Client: The target is a lipid/polyisoprenoid-binding YceI-like domain-containing protein from Roseivirga.

Target sequence: MAIVLAQSSAKAQSRLIDRSGTVSFYSSAPMEDIEATNNSALGIVEIPSGKAAVSILIKGFKFEKALMQEHFNENYMESDKYPKATFSGQIADPSMLAKLGSFQTEIQGQMTLHGVTKDLTMLCQFNVSEKEITVKSTFNLVVADYDIEIPKLVRNNIAKEVEVTANFKFQRND

Starting minibinder: MISIDDISWEEAVKEIDKMQDELEEAYDKSEESGDDGFDDDEDFQEFEQDFQSSDFFQELMQNA

Structure prediction before any mutation:
């Protein structure tokens, strides 16, 4: 009884981490489309509670053009001052993670970007298997909500919203 | 040794934020030297795997 009880009473919460999550953004502009990808996004999810968090190093975004990457870090994001984008939130229906298969639910929380914290709700596609849980989301982000300035010369030529795509894979240990 | 499962959620989130501080230091060193220290994804993936390993985490806790 005593030894078996200790083995059968595994932790109530289990945390899964992905250290190589992919976050991309895309902004269409008349003169040039702007896109960047970060493959070092760090995600954590707690099961069964459904708590979730993400940390993204802004300097990890890679651009095709080095000058655009320099401007992104120095002029738009001020990445020395605001080195990270972070999100903390809650999966709206975390009980769905107990079933194998595919489903959609929201993750509701707050994102801090460029020193500004705003509420963010994302519709996420989950795929649950015995060995992993994948989470994918595509959402639009209004850059002005985070005090990110676009120079007036190009303001009408760049979309004020960027499309963000996020992909995480969490390996299961059970 | 301390597992990520054994601390509060708020502490766990702070620990993953600290993991990114190591990566930022690597980027800052690359800019300082003018050399391309973390130029491709394979190098960053190896760094991340070492950081998440129990051996690396144990070293960090011992040095703190």
């Amino acid at each position: 009884m005593a030894i078996v009880l200790a083995q059968s009473s595994a932790k109530a919460q289990s945390r899964l981490i992905d250290r190589s999550g992919t976050v991309s953004f895309y902004s269409s502009a008349p003169m040039e489309d702007i896109e960047a990808t970060n493959n070092s996004a760090l995600g954590i999810v707690e099961i069964p509670s459904g708590k979730a968090a993400v940390s993204i190093l802004i300097k990890g975004f890679k651009f095709e053009k080095a000058l655009m990457q320099e401007h992104f870090n120095e002029n738009y994001m001020e990445s020395d001052k605001y080195p990270k984008a972070t999100f903390s939130g809650q999966i709206a229906d975390p009980s769905m993670l107990a079933k194998l298969g595919s489903f959609q639910t929201e993750i509701q929380g707050q994102m801090t970007l460029h020193g500004v914290t705003k509420d963010l709700t994302m519709l996420c596609q989950f795929n649950v298997s015995e060995k992993e849980i994948t989470v994918k989301s595509t959402f639009n982000l209004v850059v002005a909500d985070y005090d990110i300035e676009i120079p007036k010369l190009v303001r009408n030529n760049i979309a004020k919203e960027v499309e963000v795509t996020a992909n995480f894979k969490f390996q299961r240990n059970d | 040794m301390i597992s990520i499962d054994d601390i509060s959620w708020e502490e766990a989130v702070k620990e993953i934020d600290k993991m990114q501080d190591e990566l930022e230091e690597a980027y800052d060193k690359s800019e300082e030297s003018g050399d391309d220290g973390f130029d491709d994804d394979e190098d960053f993936q190896e760094f991340e795997q070492d950081f998440q390993s129990s051996d690396f985490f144990q070293e960090l806790m011992q040095n703190a």

Consultant: All structures and binding effects here are model predictions, so experiments might show something different.

Client: With serine in place of the binder's Ile4 and tyrosine in place of Asp40, is it predicted to bind more or less avidly?

Consultant: Less avidly, the predictions suggest, with no reliable placement. The binder's Ile4 rests against target Ile17, while its Asp40 has no lasting contact. Losing hydrophobic packing may hurt, but either replacement could be responsible.

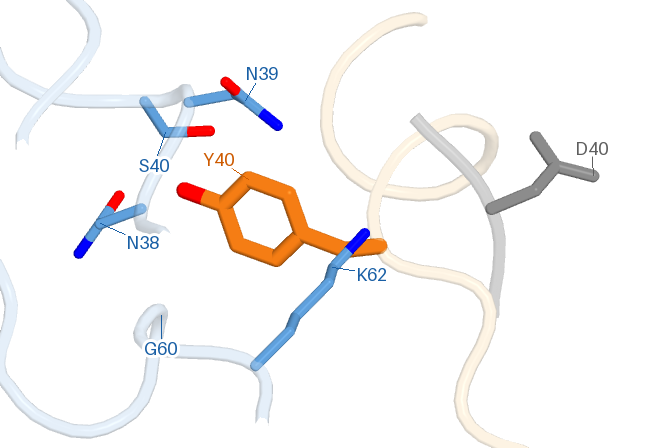
Tyrosine in place of binder Asp40 near target Asn39, Ser40 and Lys62, with the old side chain gray, the new orange and target residues blue. These views use one predicted model apiece and draw its polar contacts as dashes; the text follows the consensus of the predictions, so the two can differ.

Client: Do glutamine in place of Trp9 and threonine in place of Gln20 weaken predicted binding?

Consultant: Yes, greatly, as modelled. Both sit in the binder's first helix: Trp9 covers target Arg15, Ile44, Glu46 and Lys51 through Ala53, while Gln20 hydrogen-bonds to the backbone of target Ser40 and Ser55. Smaller side chains may fill neither site, though the variant's position is uncertain.

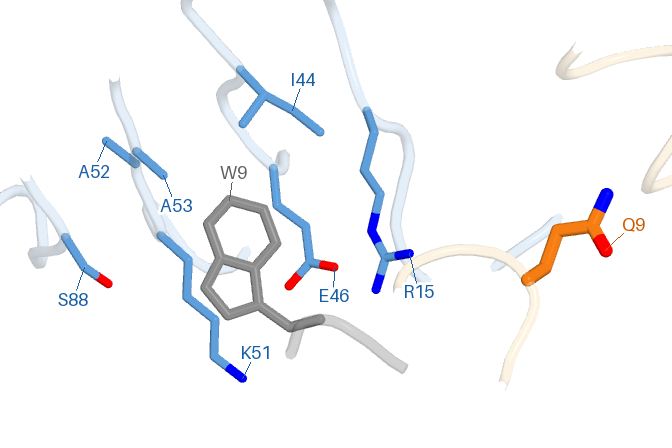
Glutamine in place of binder Trp9, beside target Arg15, Ile44 and Ala53.

Client: Is a variant with aspartate in place of Trp9 and valine in place of Ile16 predicted to bind weaker than the best design so far, or stronger?

Consultant: Most likely far weaker, by the predictions, with no dependable bound arrangement. Aspartate puts charge where a broad ring lay, and valine shortens a side chain touching target Leu42 and Ile44. Both could cost packing.

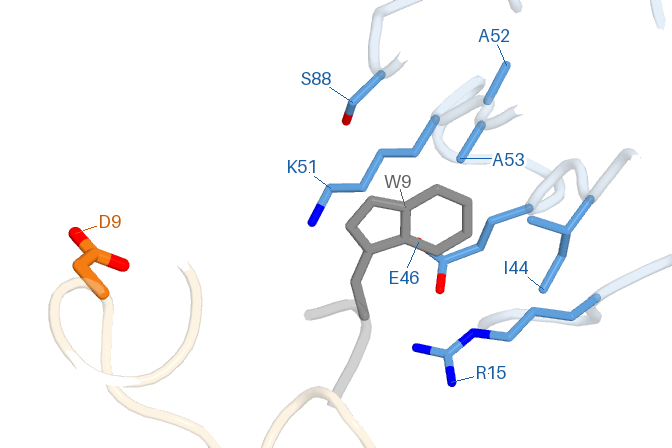
Aspartate in place of binder Trp9, beside target Ile44, Glu46 and Lys51.

Client: Lysine in place of Ser54 is expected to impair recognition. True?

Consultant: Not true; predicted recognition stays steady. This serine in the binder's third helix has no stable contact, and lysine only grazes target Arg19.

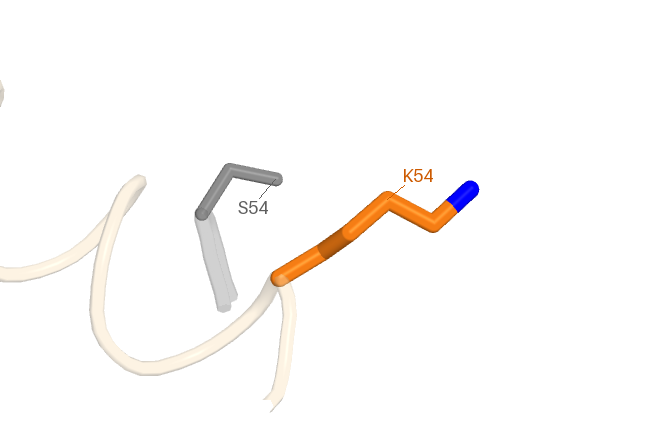
Lysine in place of binder Ser54, with no target residue close enough to draw.

Client: After glycine in place of Asp21 and arginine in place of Gln52, is computed binding more or less avid?

Consultant: Less avid, the modelling suggests, and the placement is doubtful. The binder's Gln52 has no regular partner, but its Asp21 forms a salt bridge with target Lys84. Glycine removes that charge and may loosen the helix.

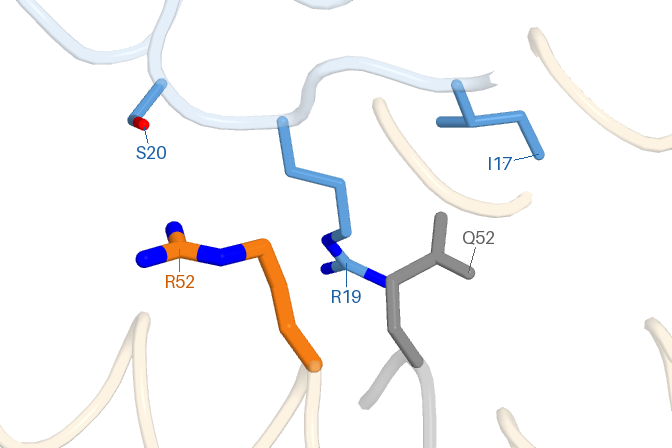
Arginine in place of binder Gln52, near target Ile17, Arg19 and Ser20.

Client: Does valine in place of Trp9, alone, weaken modelled binding?

Consultant: Yes, sharply, in the prediction, leaving no convincing complex. Being hydrophobic is apparently not enough: valine, like glutamine and aspartate, lacks the broad ring that spans the target's strands.

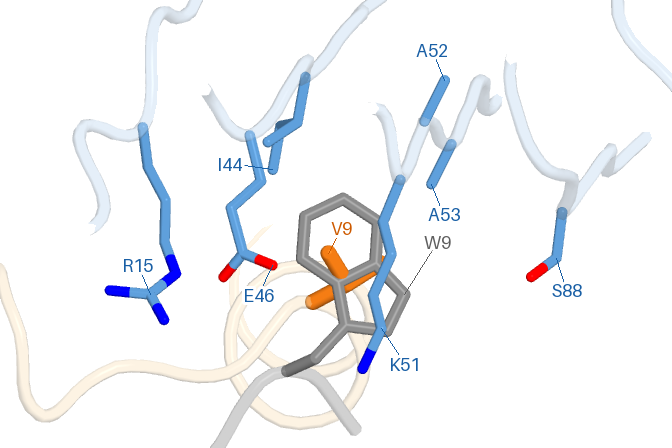
Valine in place of binder Trp9, beside target Arg15, Ile44 and Ala53.

Client: With tyrosine in place of Gln20, is predicted binding weaker or stronger?

Consultant: Most likely weaker, as computed, with no trustworthy placement. The binder's glutamine fits against target Leu42 and Ser55 while bonding to the target's backbone. A rigid ring probably cannot reproduce that geometry.

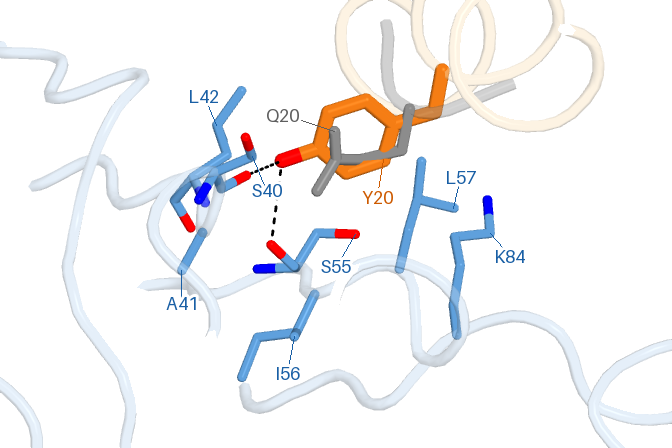
Tyrosine in place of binder Gln20, among target Ser40, Leu42 and Ser55.

Client: Leucine in place of Glu48 and lysine in place of Gln52 are expected to impair recognition. True?

Consultant: Not true; predicted recognition improves greatly, making this the best design so far. Neither position in the binder's second helix had a steady contact. Now the binder shifts, its Leu48 brushes target Ser40, and its Lys52 lies against target Ser20 and Ser40, hydrogen-bonding to the backbone of target Asn39. This looks like a second foothold, though the replacements' shares are unknown.

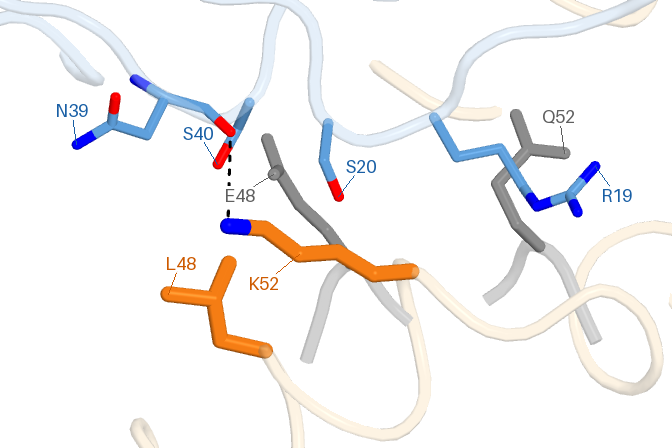
Lysine in place of binder Gln52 and leucine in place of Glu48, near target Ser20, Asn39 and Ser40.

Client: With valine in place of Ile7, is modelled binding more or less avid?

Consultant: Apparently neither; predicted binding looks unchanged, and isoleucine stays. Both hydrogen-bond to target Arg15 through the binder's backbone, so the side chain probably matters little.

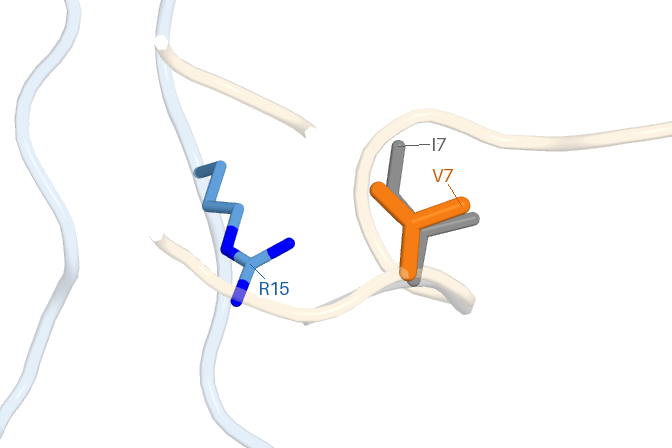
Valine in place of binder Ile7, beside target Arg15.

Client: Do glutamate in place of Ser8, leucine in place of Phe38 and glutamine in place of Lys52 weaken computed binding?

Consultant: Yes, they are predicted to. Binder position 8 still skims target Arg15, while position 38 loses its light touch on target Gln69. Binder Gln52 keeps the bond to target Asn39 but trades packing on target Ser40 for a hydrogen bond. These small differences identify no single cause.

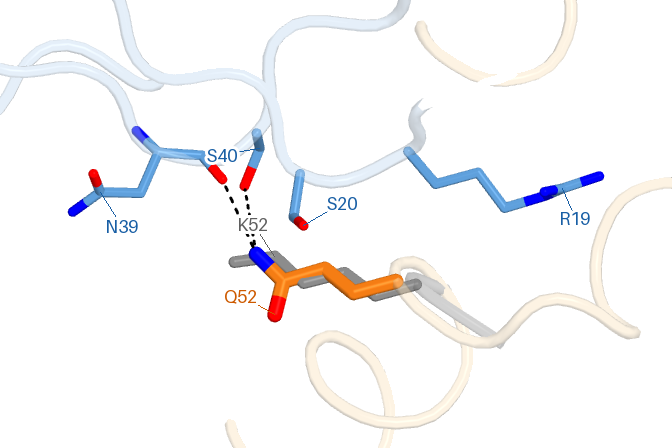
Glutamine in place of binder Lys52, near target Ser20, Asn39 and Ser40.

Client: With lysine in place of Ala12, aspartate in place of Glu24 and asparagine in place of Ser54, is predicted binding weaker or stronger?

Consultant: Most likely much weaker, as modelled, with no credible placement. The binder's Ala12 sits against target Arg15, where lysine could bring crowding and repulsion. Shortening its Glu24 may cost contact with target Leu57, while its Ser54 is only marginally involved.

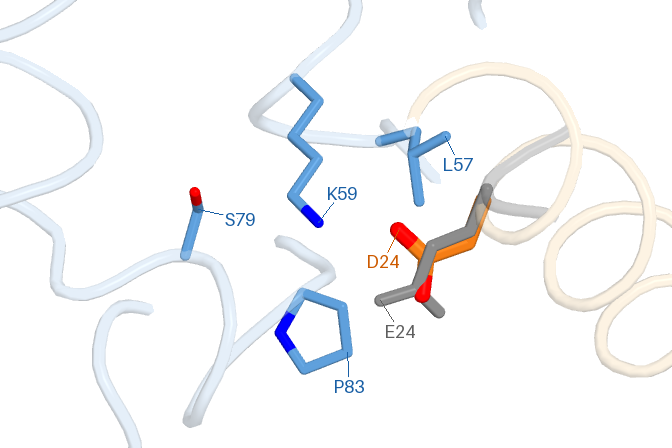
Aspartate in place of binder Glu24, near target Leu57 and Pro83.

Client: Leucine in place of Val13, lysine in place of Glu15 and lysine in place of Ser54 are expected to impair recognition. True?

Consultant: Not true; predicted recognition improves, and all three are kept. Binder Leu13 trades packing on target Ala53 for light contact with target Ile44, Ala53 and Ser88; binder Lys15 has no steady partner. Binder Lys54 reaches target Asp174, a suitable opposite charge, and binder Glu31 gains a salt bridge with target Lys59. Lys54 alone was neutral in an earlier design, so the credit remains unassigned.

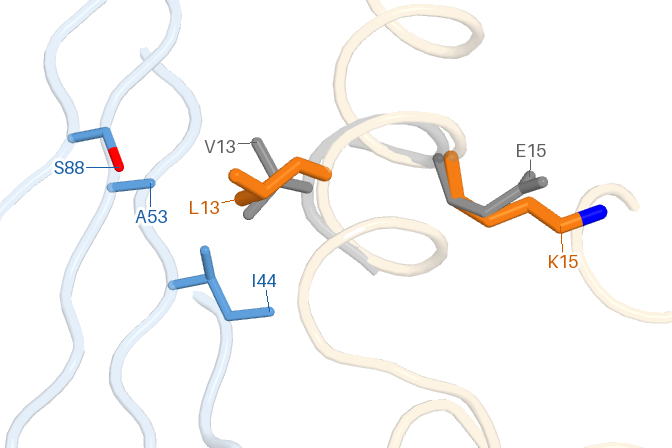
Leucine in place of binder Val13 and lysine in place of Glu15, with target Ile44, Ala53 and Ser88.

Client: After glutamate in place of Asp39, is computed binding more or less avid?

Consultant: More avid, the predictions say, so it is carried forward. Oddly, this binder loop residue's salt bridge with target Lys62 fades to a faint contact. The benefit may be indirect, as binder Ile4 gains packing against target Ile44, and binder Phe51 against target Leu42.

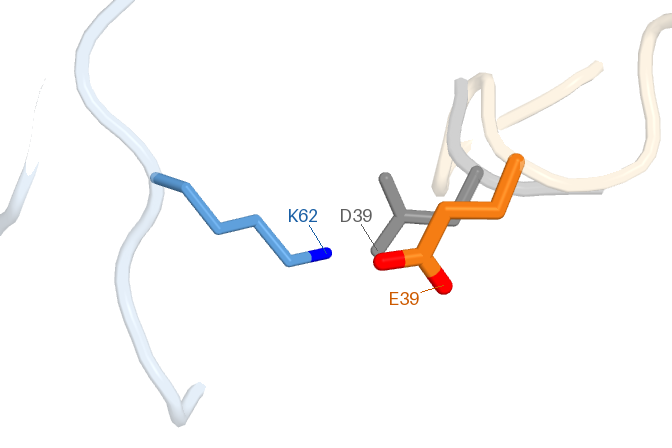
Glutamate in place of binder Asp39, near target Lys62.

Client: Do serine in place of Asp36, lysine in place of Gly37 and glutamine in place of Asp41 weaken predicted binding?

Consultant: Yes, as computed. Of these binder loop residues, only Gly37 grazed the target, at Lys62, and no replacement makes steady contact. A less negative loop may suit that lysine poorly.

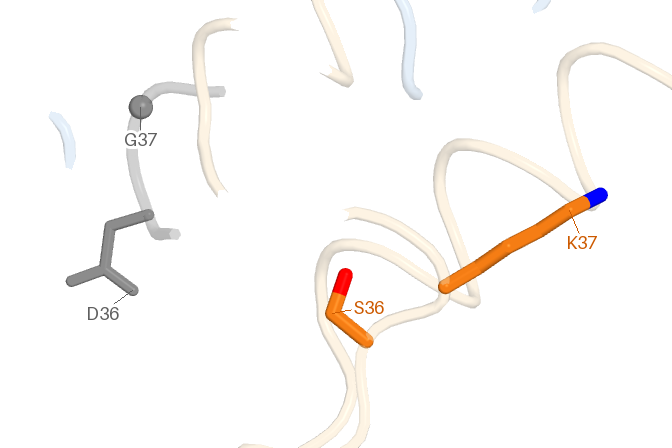
Lysine in place of binder Gly37 and serine in place of Asp36, with no target residue close enough to draw.

Client: With only glutamine in place of Asp41, is modelled binding weaker or stronger?

Consultant: Most likely weaker, by the predictions. Neither residue steadily touches the target, yet binder Glu31 loses target Lys59, and binder Phe51 loses target Leu42. The aspartate may help shape the binder's loop.

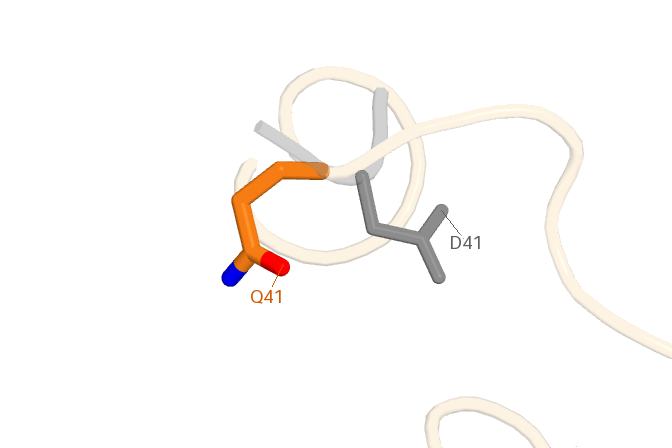
Glutamine in place of binder Asp41, with no target residue close enough to draw.

Client: Histidine in place of Gln20 and asparagine in place of Lys52 are expected to impair recognition. True?

Consultant: True, according to the predictions. Binder His20 still packs and hydrogen-bonds around target Ser55, but the shorter binder Asn52 loses target Ser20, Asn39 and Ser40, keeping only a backbone bond to target Arg19. That lost reach is a plausible cause, though histidine may contribute.

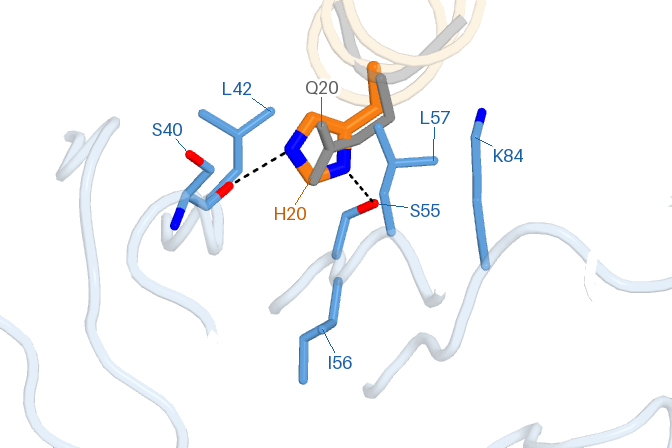
Histidine in place of binder Gln20, among target Ser40, Leu42, Ser55 and Leu57.

Client: With valine in place of Ile4, alanine in place of Leu23 and valine in place of Leu60, is predicted binding more or less avid?

Consultant: Far less avid, as modelled. Binder Val4 loses target Ile17 and Ile44, binder Ala23 scarcely reaches target Leu57, and position 60 has no steady contact either way. The binder shifts, and its Trp9 and Lys52 lose contacts too. Trimming hydrophobic side chains probably loosens the fit.

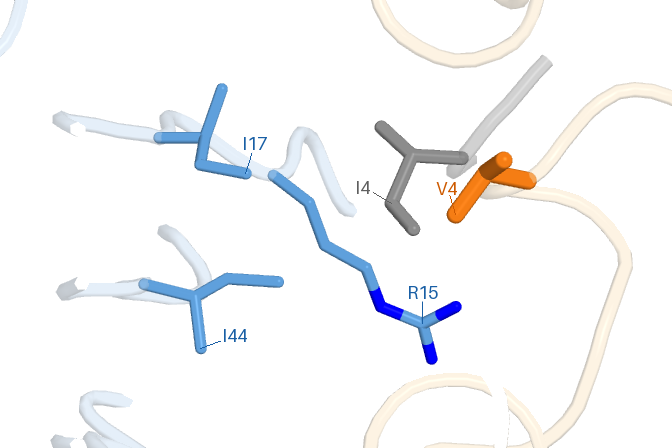
Valine in place of binder Ile4, near target Arg15, Ile17 and Ile44.

Client: Which design comes out best overall?

Consultant: The one from the step with glutamate in place of Asp39, also carrying Leu13, Lys15, Leu48, Lys52 and Lys54. It is predicted to bind far better than the starting design.

Final sequence: MISIDDISWEEALKKIDKMQDELEEAYDKSEESGDDGFEDDEDFQEFLQDFKSKDFFQELMQNA

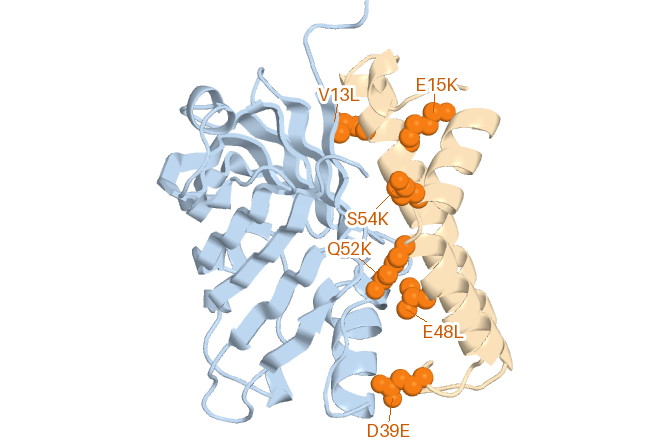
The final complex, with the target pale blue, the binder pale orange and side chains that differ from the start as orange spheres.

Client: What does this target want from a binder?

Consultant: The predictions favor substantial hydrophobic side chains across its strands: binder Trp9 over target Arg15 and Ile44, Ile4 against target Ile17, Ile16 and Phe51 against target Leu42, and Leu23 and Tyr27 against target Leu57. They favor glutamine at binder position 20, bonding to the target's backbone, and a long lysine at 52, alongside Leu48, reaching the target's loops. Acidic binder residues Asp17 and Asp21 meet target Lys84, while Asp28 and Glu31 meet target Lys59.

On the binder, they argue against shrinking Trp9, putting tyrosine at 20 or glutamine at 41, and, less certainly because those replacements come in groups, shortening residues 4, 23 or 52.